# Mutating a helical minibinder against holo-[acyl-carrier-protein] synthase

The starting design is a 63-residue minibinder made of a short N-terminal loop and two helices. Its target is a holo-[acyl-carrier-protein] synthase from Actinomycetes, possibly one domain of the full protein. All structures and binding effects here are model predictions, not experimental findings.

Target sequence: MPEPVADPDPGRSGGGPDSTPLERAAGVGVDVVGVSAFAAQLAEPGTRFARVFTPGERRAARRGGRSASQEAQGLAARWAAKEAVLKAWSSTRYGHPEDVDPAAVDLREIEVVSDAWGRPAVRLHGAVAAALVGRQVLLSLSHDPDADVALAFVVLQEA

Starting binder sequence: MNDYKSLKELLKEALEYVEFFIAILEEKSKKGGGDKPVKFLLEFYRSQEEAIKELLRKLDEKS

Here is the predicted structure of the unmutated complex.
């Protein structure tokens, strides 16, 4: 016989079967990147973005005869995703000793990948993967060419 | 294939999450009295809230 449904406790520890995606979130991060400004920074000699993207991310941004504008948009979205992950992660660690200095994070360890249908996701590597073991990273991306922005929204959930 | 959210829809969803965390942290601030981690997290999420609302406002101006 099914037991009566227990009312879920509204709170951060409410990870029961009736919890909403919002109630399961351990932290969130949002990052907005101006695409034209990003493209200008990417093109600068000695750009700080030279070591931010994996070979796979660079190939994905150039895939299929994309224009320089489309490539910049794809890389801006991936940059926004990495920043959103850092923001979401930092919010879960505030008040605790730093496990990883955000300025020392190898952003290639936060890799944006896509499935066969173009749906974006985050693959973690190295020290970042170890630090986030037991957490699920949910990524949503969007862009608006008229507004000249790319947006990433990350939700960290307890596994 | 799959429906990707528009920028406006994604911003509204992100805002809901951010405001949820702000509400929780505001309650802790009332009870915690001088807790620096809570204060810094409030500033962190309020900064994100402001950025989201600004972009939503700009998108509404184009419609």
């Amino acid at each position: 016989m099914p037991e009566p449904v227990a009312d879920p406790d509204p709170g951060r520890s409410g990870g029961g079967p009736d919890s909403t995606p919002l109630e399961r979130a351990a932290g969130v991060g949002v990052d907005v990147v101006g695409v034209s400004a990003f493209a200008a920074q990417l093109a600068e000699p000695g750009t700080r973005f030279a070591r931010v993207f994996t070979p796979g991310e660079r190939r994905a941004a150039r895939r299929g005869g994309r224009s320089a504008s489309q490539e910049a948009q794809g890389l801006a979205a991936r940059w926004a995703a990495k920043e959103a992950v850092l923001k979401a992660w930092s919010s879960t660690r505030y008040g605790h000793p730093e496990d990883v200095d955000p300025a020392a994070v190898d952003l290639r360890e936060i890799e944006v990948v896509s499935d066969a249908w173009g749906r974006p996701a985050v693959r973690l590597h190295g020290a970042v993967a170890a630090a986030l073991v037991g957490r699920q990273v949910l990524l949503s991306l969007s862009h608006d060419p008229d507004a000249d922005v790319a947006l990433a929204f990350v939700v960290l959930q307890e596994a | 294939m799959n429906d990707y959210k528009s920028l406006k829809e994604l911003l509204k969803e992100a805002l809901e999450y951010v405001e949820f965390f702000i509400a929780i942290l505001e309650e802790k601030s009332k009870k915690g009295g001088g807790d620096k981690p809570v204060k810094f997290l409030l500033e962190f999420y309020r900064s994100q809230e402001e950025a989201i609302k600004e972009l939503l406002r700009k998108l509404d101006e184009k419609s």

The binder's Tyr4 reaches the target's Trp117 to Pro120, and the backbone of binder Lys5 and Leu7 hydrogen bonds to target Ser142. Helix 1 lays Leu7, Leu10, Ala14, Tyr17 and Phe21 along the target's strands, from Leu151 and Phe153 across to Val28. Helix 2 sets Leu41, Phe44 and Tyr45 against target Ser91, then continues past target Val30 and Val32.

Each step mutates the current lead, meaning the best design so far, and is compared with it.

## Step 1: Y4F

If you make Y4F in this binder, predicted binding stays about the same. Tyr4 packs against target Gly118 to Pro120 and hydrogen bonds to the backbone of Trp117 to Arg119. Phenylalanine lacks the hydroxyl and holds no steady contact, and binder Phe40 also leaves target Tyr94. These contacts apparently contribute little, and the starting design remains the lead.

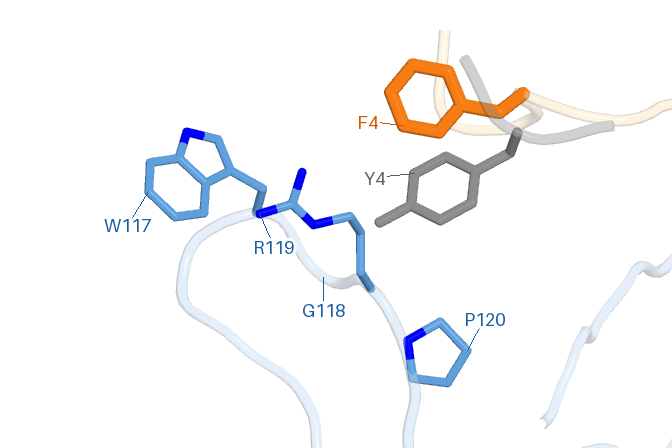
Y4F beside target Trp117 to Pro120, with the old side chain in gray, the new one in orange and target residues in blue. These views use one predicted model apiece and draw its polar contacts as dashes; the text goes by what most predictions agree on, which may be fewer bonds.

## Step 2: N2Q, Y4F, V18M and L59R

N2Q, Y4F, V18M and L59R, applied together, yield a looser predicted binder and are not kept. Asn2 only grazes target Trp117 and Arg119, Val18 target Val28, and Leu59 target Asp144 and Ala147. The mutant cannot be placed reliably, so its contacts are unknown. Y4F alone is neutral, which points to the other mutations or the combination.

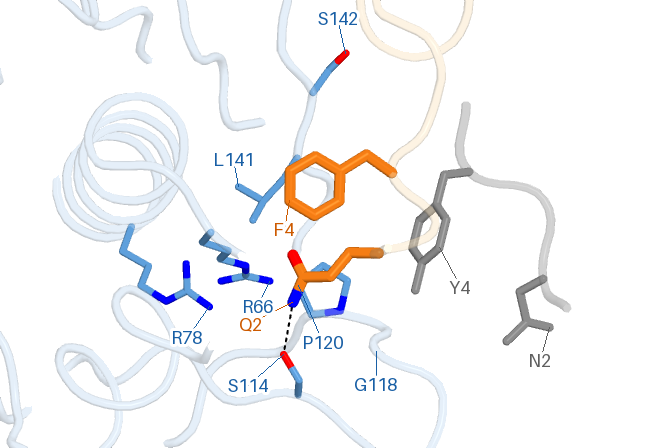
Y4F and N2Q, with target residues including Gly118, Pro120, Leu141 and Ser142.

## Step 3: K62Y

For K62Y, the predicted effect on binding is unfavorable, and the lead is unchanged. Lys62, at the end of helix 2, brushes target Asp146 and Ala147. Tyrosine removes a positive charge near the aspartate and adds a rigid ring, but without a dependable pose the cause stays open.

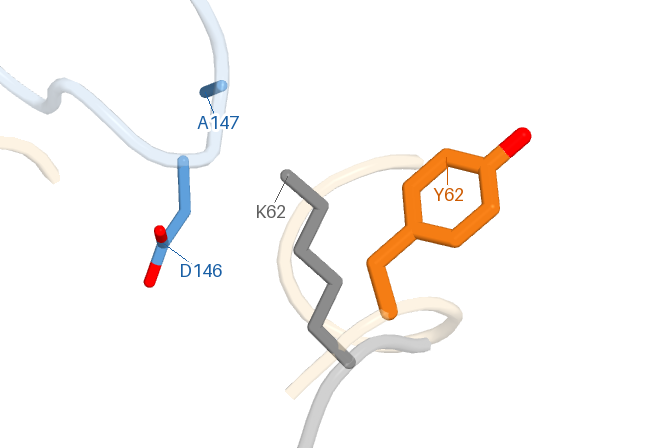
K62Y near target Asp146 and Ala147.

## Step 4: L10Q and K62Y

After L10Q and K62Y, the modelled interface is plausibly far less stable, and both are dropped. Leu10 rests on target Ser140 to Ser142, Leu151 and Phe153. No reliable pose emerges, but the loss exceeds that of K62Y alone, suggesting that a polar amide suits this largely hydrophobic patch poorly.

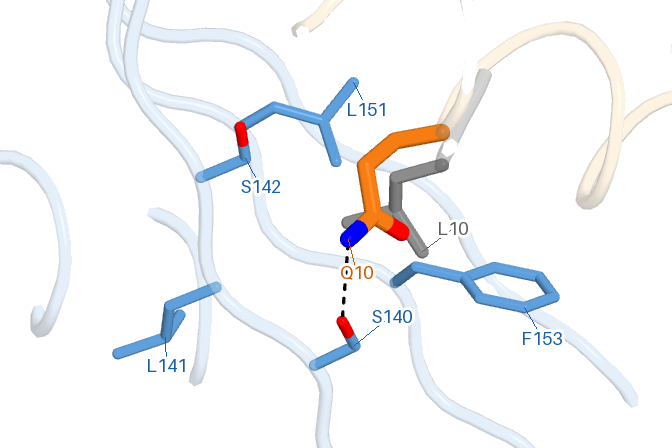
L10Q with target Ser140 to Ser142, Leu151 and Phe153.

## Step 5: Y4M

Make Y4M, and predicted binding stays put, as does the lead. Like phenylalanine, methionine gives up the tyrosine's hydrogen bonds and packing around target Gly118. Position 4 again looks dispensable as an anchor.

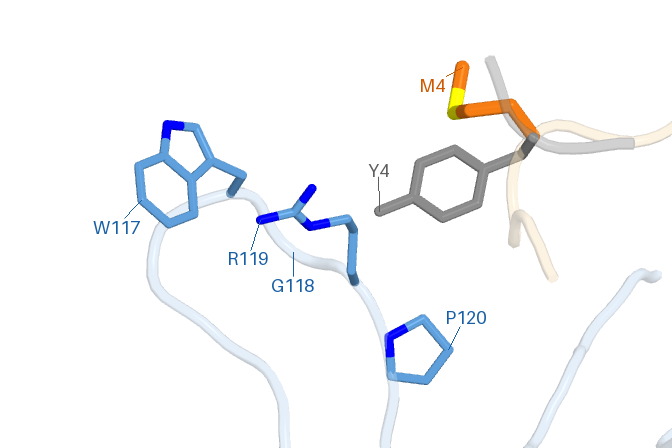
Y4M beside target Trp117 to Pro120.

## Step 6: I52V

I52V yields a tighter predicted binder and becomes the current lead. Both side chains pack on target Val30 from helix 2, so the contacts do not explain the gain. Valine is one carbon smaller and may let the helix settle more comfortably against the strand.

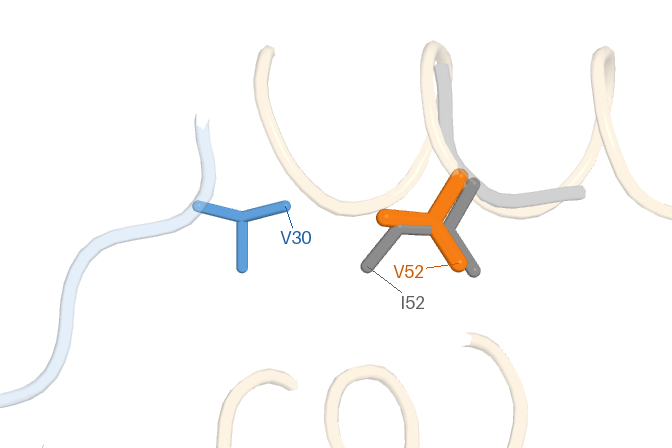
I52V next to target Val30.

## Step 7: N2K, L10M, K30A and K31A

For N2K, L10M, K30A and K31A together, the computed call is strongly unfavorable, and none is kept. Binder positions 2, 30 and 31 have no steady target contact before or after. Met10 retains most of leucine's partners but loses target Phe153. That makes L10M a reasonable suspect, although the altered surface charges could also matter.

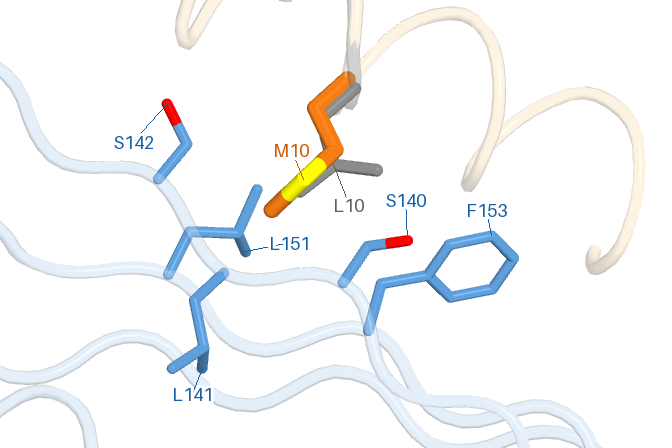
L10M with target Ser140 to Ser142, Leu151 and Phe153.

## Step 8: F21I, K28P, Y45M and K62N

Following F21I, K28P, Y45M and K62N, the modelled interface is plausibly much less stable, so the lead stands. In the lead, Phe21 covers target Ala25 to Val28, and Tyr45 hydrogen bonds to target Ser91 and the Val28 backbone. Lys62 bonds to the target's Asp146 backbone, while Lys28 grazes target Asp7.

The mutant has no trustworthy pose. Removing two interface rings could hurt, as could a proline in helix 1, and the effects cannot be separated.

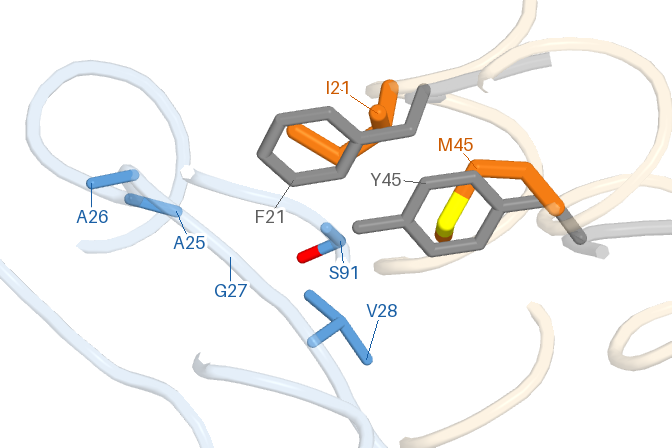
F21I and Y45M with target Ala25 to Val28 and Ser91.

## Step 9: F21Y

If you make F21Y, predicted binding drops sharply, and the lead keeps Phe21. That ring lies on target Ala25, Ala26, Gly27 and Val28, whereas the tyrosine variant cannot be placed with confidence. The only addition is a hydroxyl, which may lack room or a hydrogen-bonding partner on this nonpolar stretch.

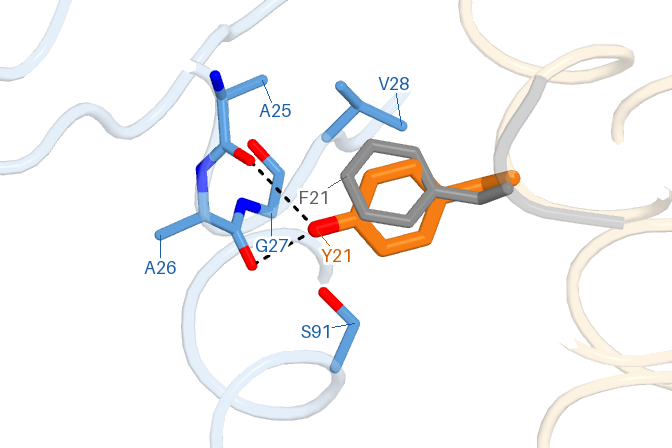
F21Y with target Ala25 to Val28 and Ser91.

## Step 10: A51Q

A51Q, applied to the lead, yields a tighter predicted binder and is carried forward. Ala51 has no steady target contact, while glutamine reaches from helix 2 to pack on target Val32. Its methylene groups probably cover the valine while leaving the amide free to face water.

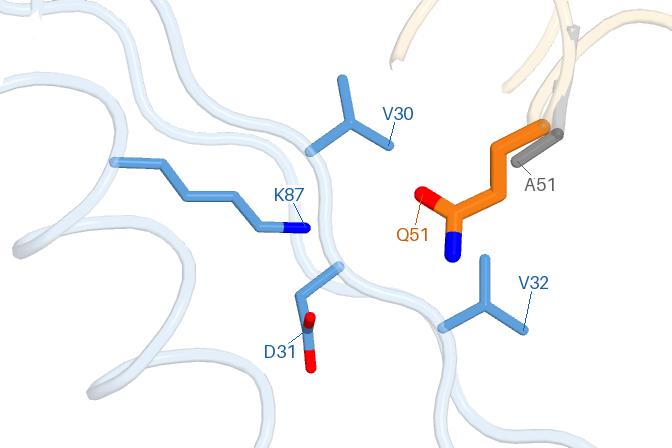
A51Q near target Val30 to Val32 and Lys87.

## Step 11: L7I

The predicted effect of L7I is neutral, and it is not adopted at this step. Isoleucine preserves the backbone hydrogen bond to target Ser142 and the packing on Asp144 and Leu151. It adds packing on Ser142 and His143, and binder Met1 meets target Leu141, but the extra contacts bring no clear benefit.

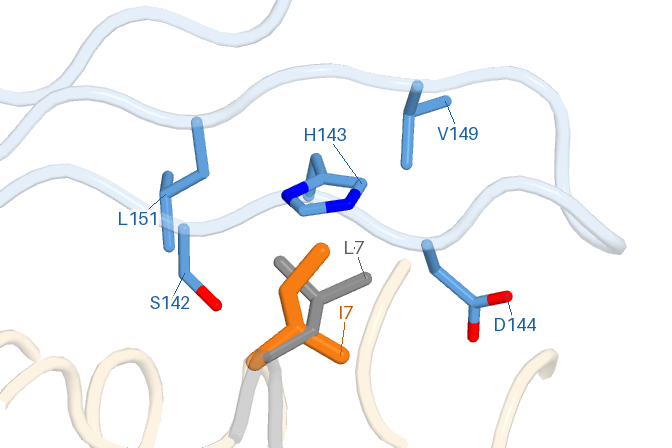
L7I with target Ser142 to Asp144, Val149 and Leu151.

## Step 12: Q51Y

With Q51Y, the modelled interface is plausibly far less stable, so Gln51 stays. Tyrosine trades packing on target Val32 for packing on Val30 and a hydrogen bond to the Val32 backbone. Binder Gln48 gains a bond to the target's Val28 backbone, but binder Phe21 loses Val28. The bulky ring may shift the binder, at a cost the new hydrogen bonds do not repay.

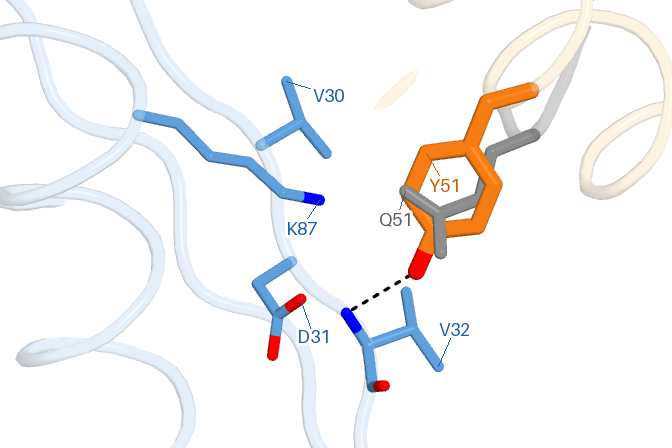
Q51Y near target Val30 to Val32 and Lys87.

## Step 13: L7I and L11A

If you make L7I and L11A together, predicted binding goes up, giving a new lead. Ile7 now reaches target Val149 as well, while Ala11 only skims Leu151, on which Leu11 packs in the previous lead. On helix 2, Leu55 gains target Leu151, and Lys58 packs on target Ala147 and bonds to its backbone.

Since L7I alone is neutral, the gain appears to need L11A, at least alongside Ile7. The smaller residue may make room for helix 2 to approach.

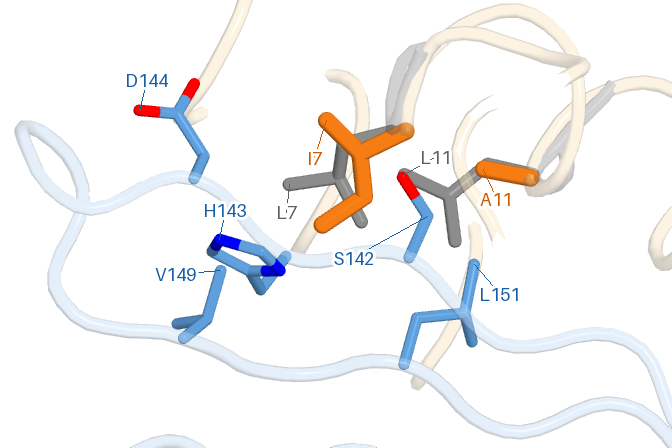
L7I and L11A with target Ser142 to Asp144, Val149 and Leu151.

## Step 14: I24S

I24S yields a binder predicted to match the current lead and is not kept. Neither residue at this helix 1 position contacts the target steadily, which probably explains why a small polar side chain is tolerated.

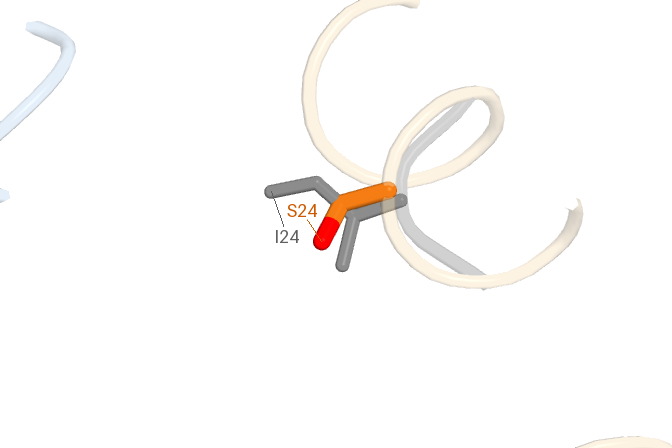
I24S, with no target residue close enough to draw.

## Step 15: D3E, V18I, F20Y and K62L

For D3E, V18I, F20Y and K62L, the computed call is favorable, and all four enter the lead. Ile18 packs on target Val30, which the shorter valine only grazes, and binder Gln48 gains packing there too. Tyr20 keeps phenylalanine's contact with target Leu22, and Glu3 newly brushes target Leu141 and Ser142. Leu62 retains target Ala147 but gives up lysine's packing and hydrogen bond at Asp146.

Better coverage of Val30 is a plausible explanation, though no mutation is tested separately.

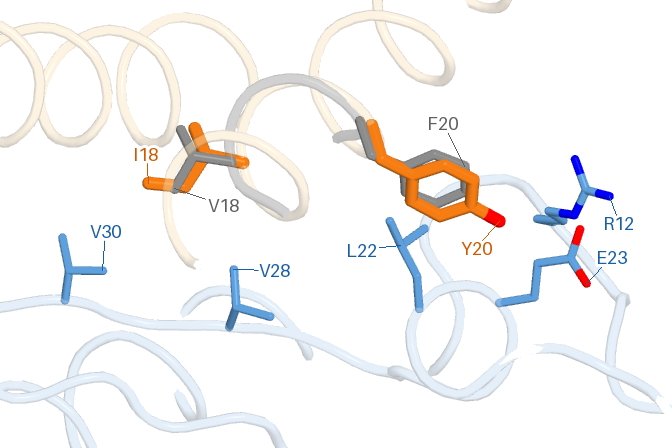
F20Y and V18I with target residues including Leu22, Val28 and Val30.

## Step 16: E16K and L41P

After E16K and L41P, the modelled interface is plausibly less stable, and the lead is retained. Lys16 loses the glutamate's packing on target Leu22, and binder Glu13 leaves target Phe153. Pro41 touches target Tyr94 in place of Ser91. Proline may distort helix 2, but the charge reversal on helix 1 could equally contribute.

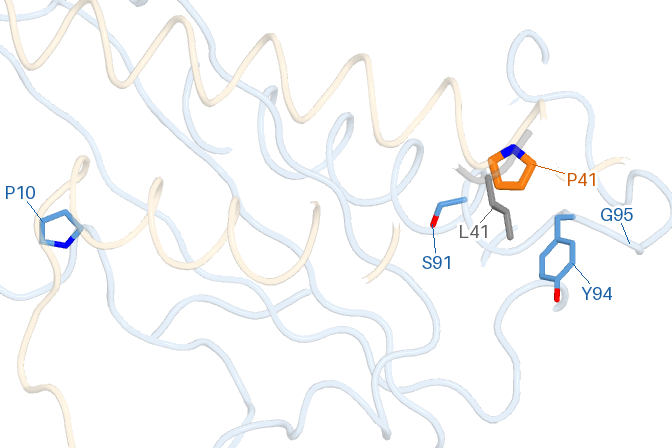
L41P with target Pro10, Ser91, Tyr94 and Gly95.

## Step 17: F21M

Make F21M, and predicted binding holds roughly level, leaving Phe21 in the lead. Phenylalanine here contacts target Pro10 and Ala25 to Val28, while methionine keeps only Val28. Set beside F21Y in an earlier lead, this suggests that a nonpolar side chain that fits matters more than an aromatic ring.

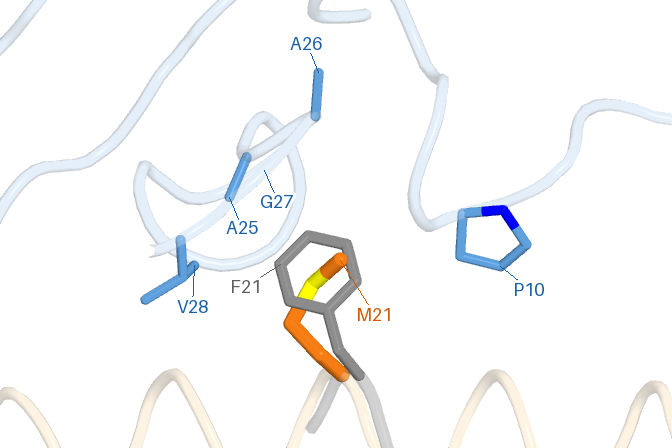
F21M with target Pro10 and Ala25 to Val28.

## Step 18: P37A

P37A yields a predicted binder equivalent to the current lead, which keeps its proline. Pro37 packs on target Tyr94 and Gly95, whereas alanine only just reaches Tyr94. Binder Phe40 picks up Tyr94 and may compensate.

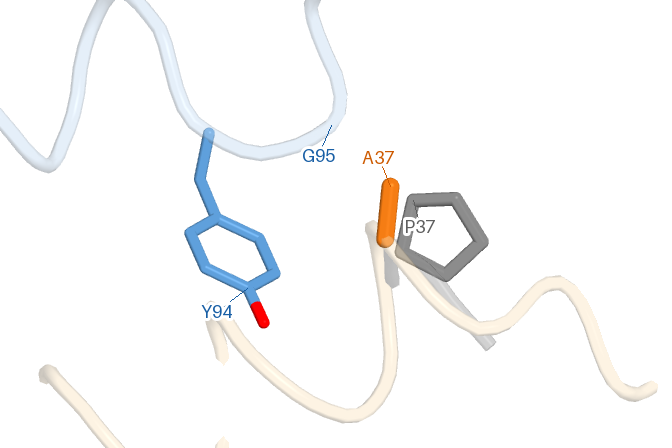
P37A beside target Tyr94 and Gly95.

## Step 19: K12E

The predicted effect of K12E is neutral, so the lead is unchanged. Neither side chain holds a target contact from this helix 1 position, and the charge reversal seems to go unnoticed at the interface.

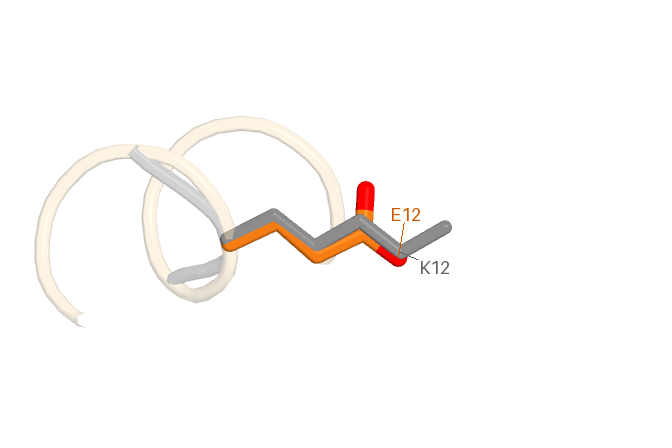
K12E, with no target residue near enough to draw.

## The final design

The best design is the lead from step 15, carrying D3E, L7I, L11A, V18I, F20Y, A51Q, I52V and K62L. It is predicted to bind far better than the start, with a confidently modelled interface.

Final binder sequence: MNEYKSIKELAKEALEYIEYFIAILEEKSKKGGGDKPVKFLLEFYRSQEEQVKELLRKLDELS

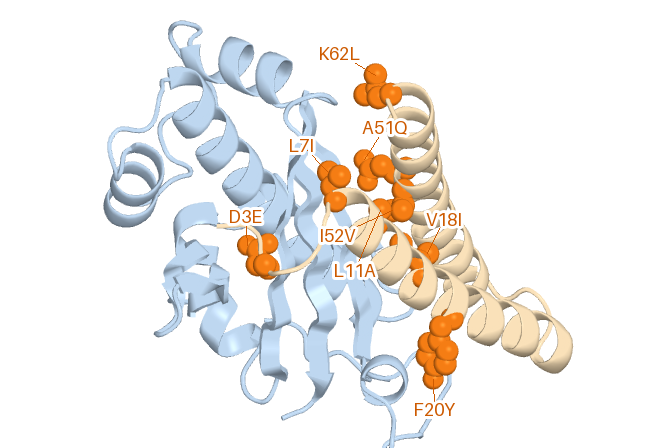
The final complex, with the target in pale blue, the binder in pale orange and side chains that differ from the start as orange spheres.

## What this target wants from a binder

The predictions favor closely fitted nonpolar packing along the target's strands. On helix 1, that means leucine or isoleucine at 7 with its backbone bonded to target Ser142, leucine at 10 over target Leu151 and Phe153, and phenylalanine or methionine at 21 on target Val28. Alanine at 11 is favored alongside Ile7. Binder Tyr17 spans target Leu22 to Phe153, and Tyr45 bonds to target Ser91, though neither is tested alone.

Around target Val30 and Val32, the models prefer moderate size: valine at binder position 52, glutamine at 51 and possibly isoleucine at 18. Binder positions 4, 12, 24 and 37 tolerate the substitutions tried.

The predictions argue against tyrosine at 21, 51 or 62 and glutamine at 10. Methionine at 10 and prolines at 28 or 41 also warrant caution, although they appear only in combinations. Extra contacts alone do not guarantee better predicted binding, and a smaller side chain is sometimes favored.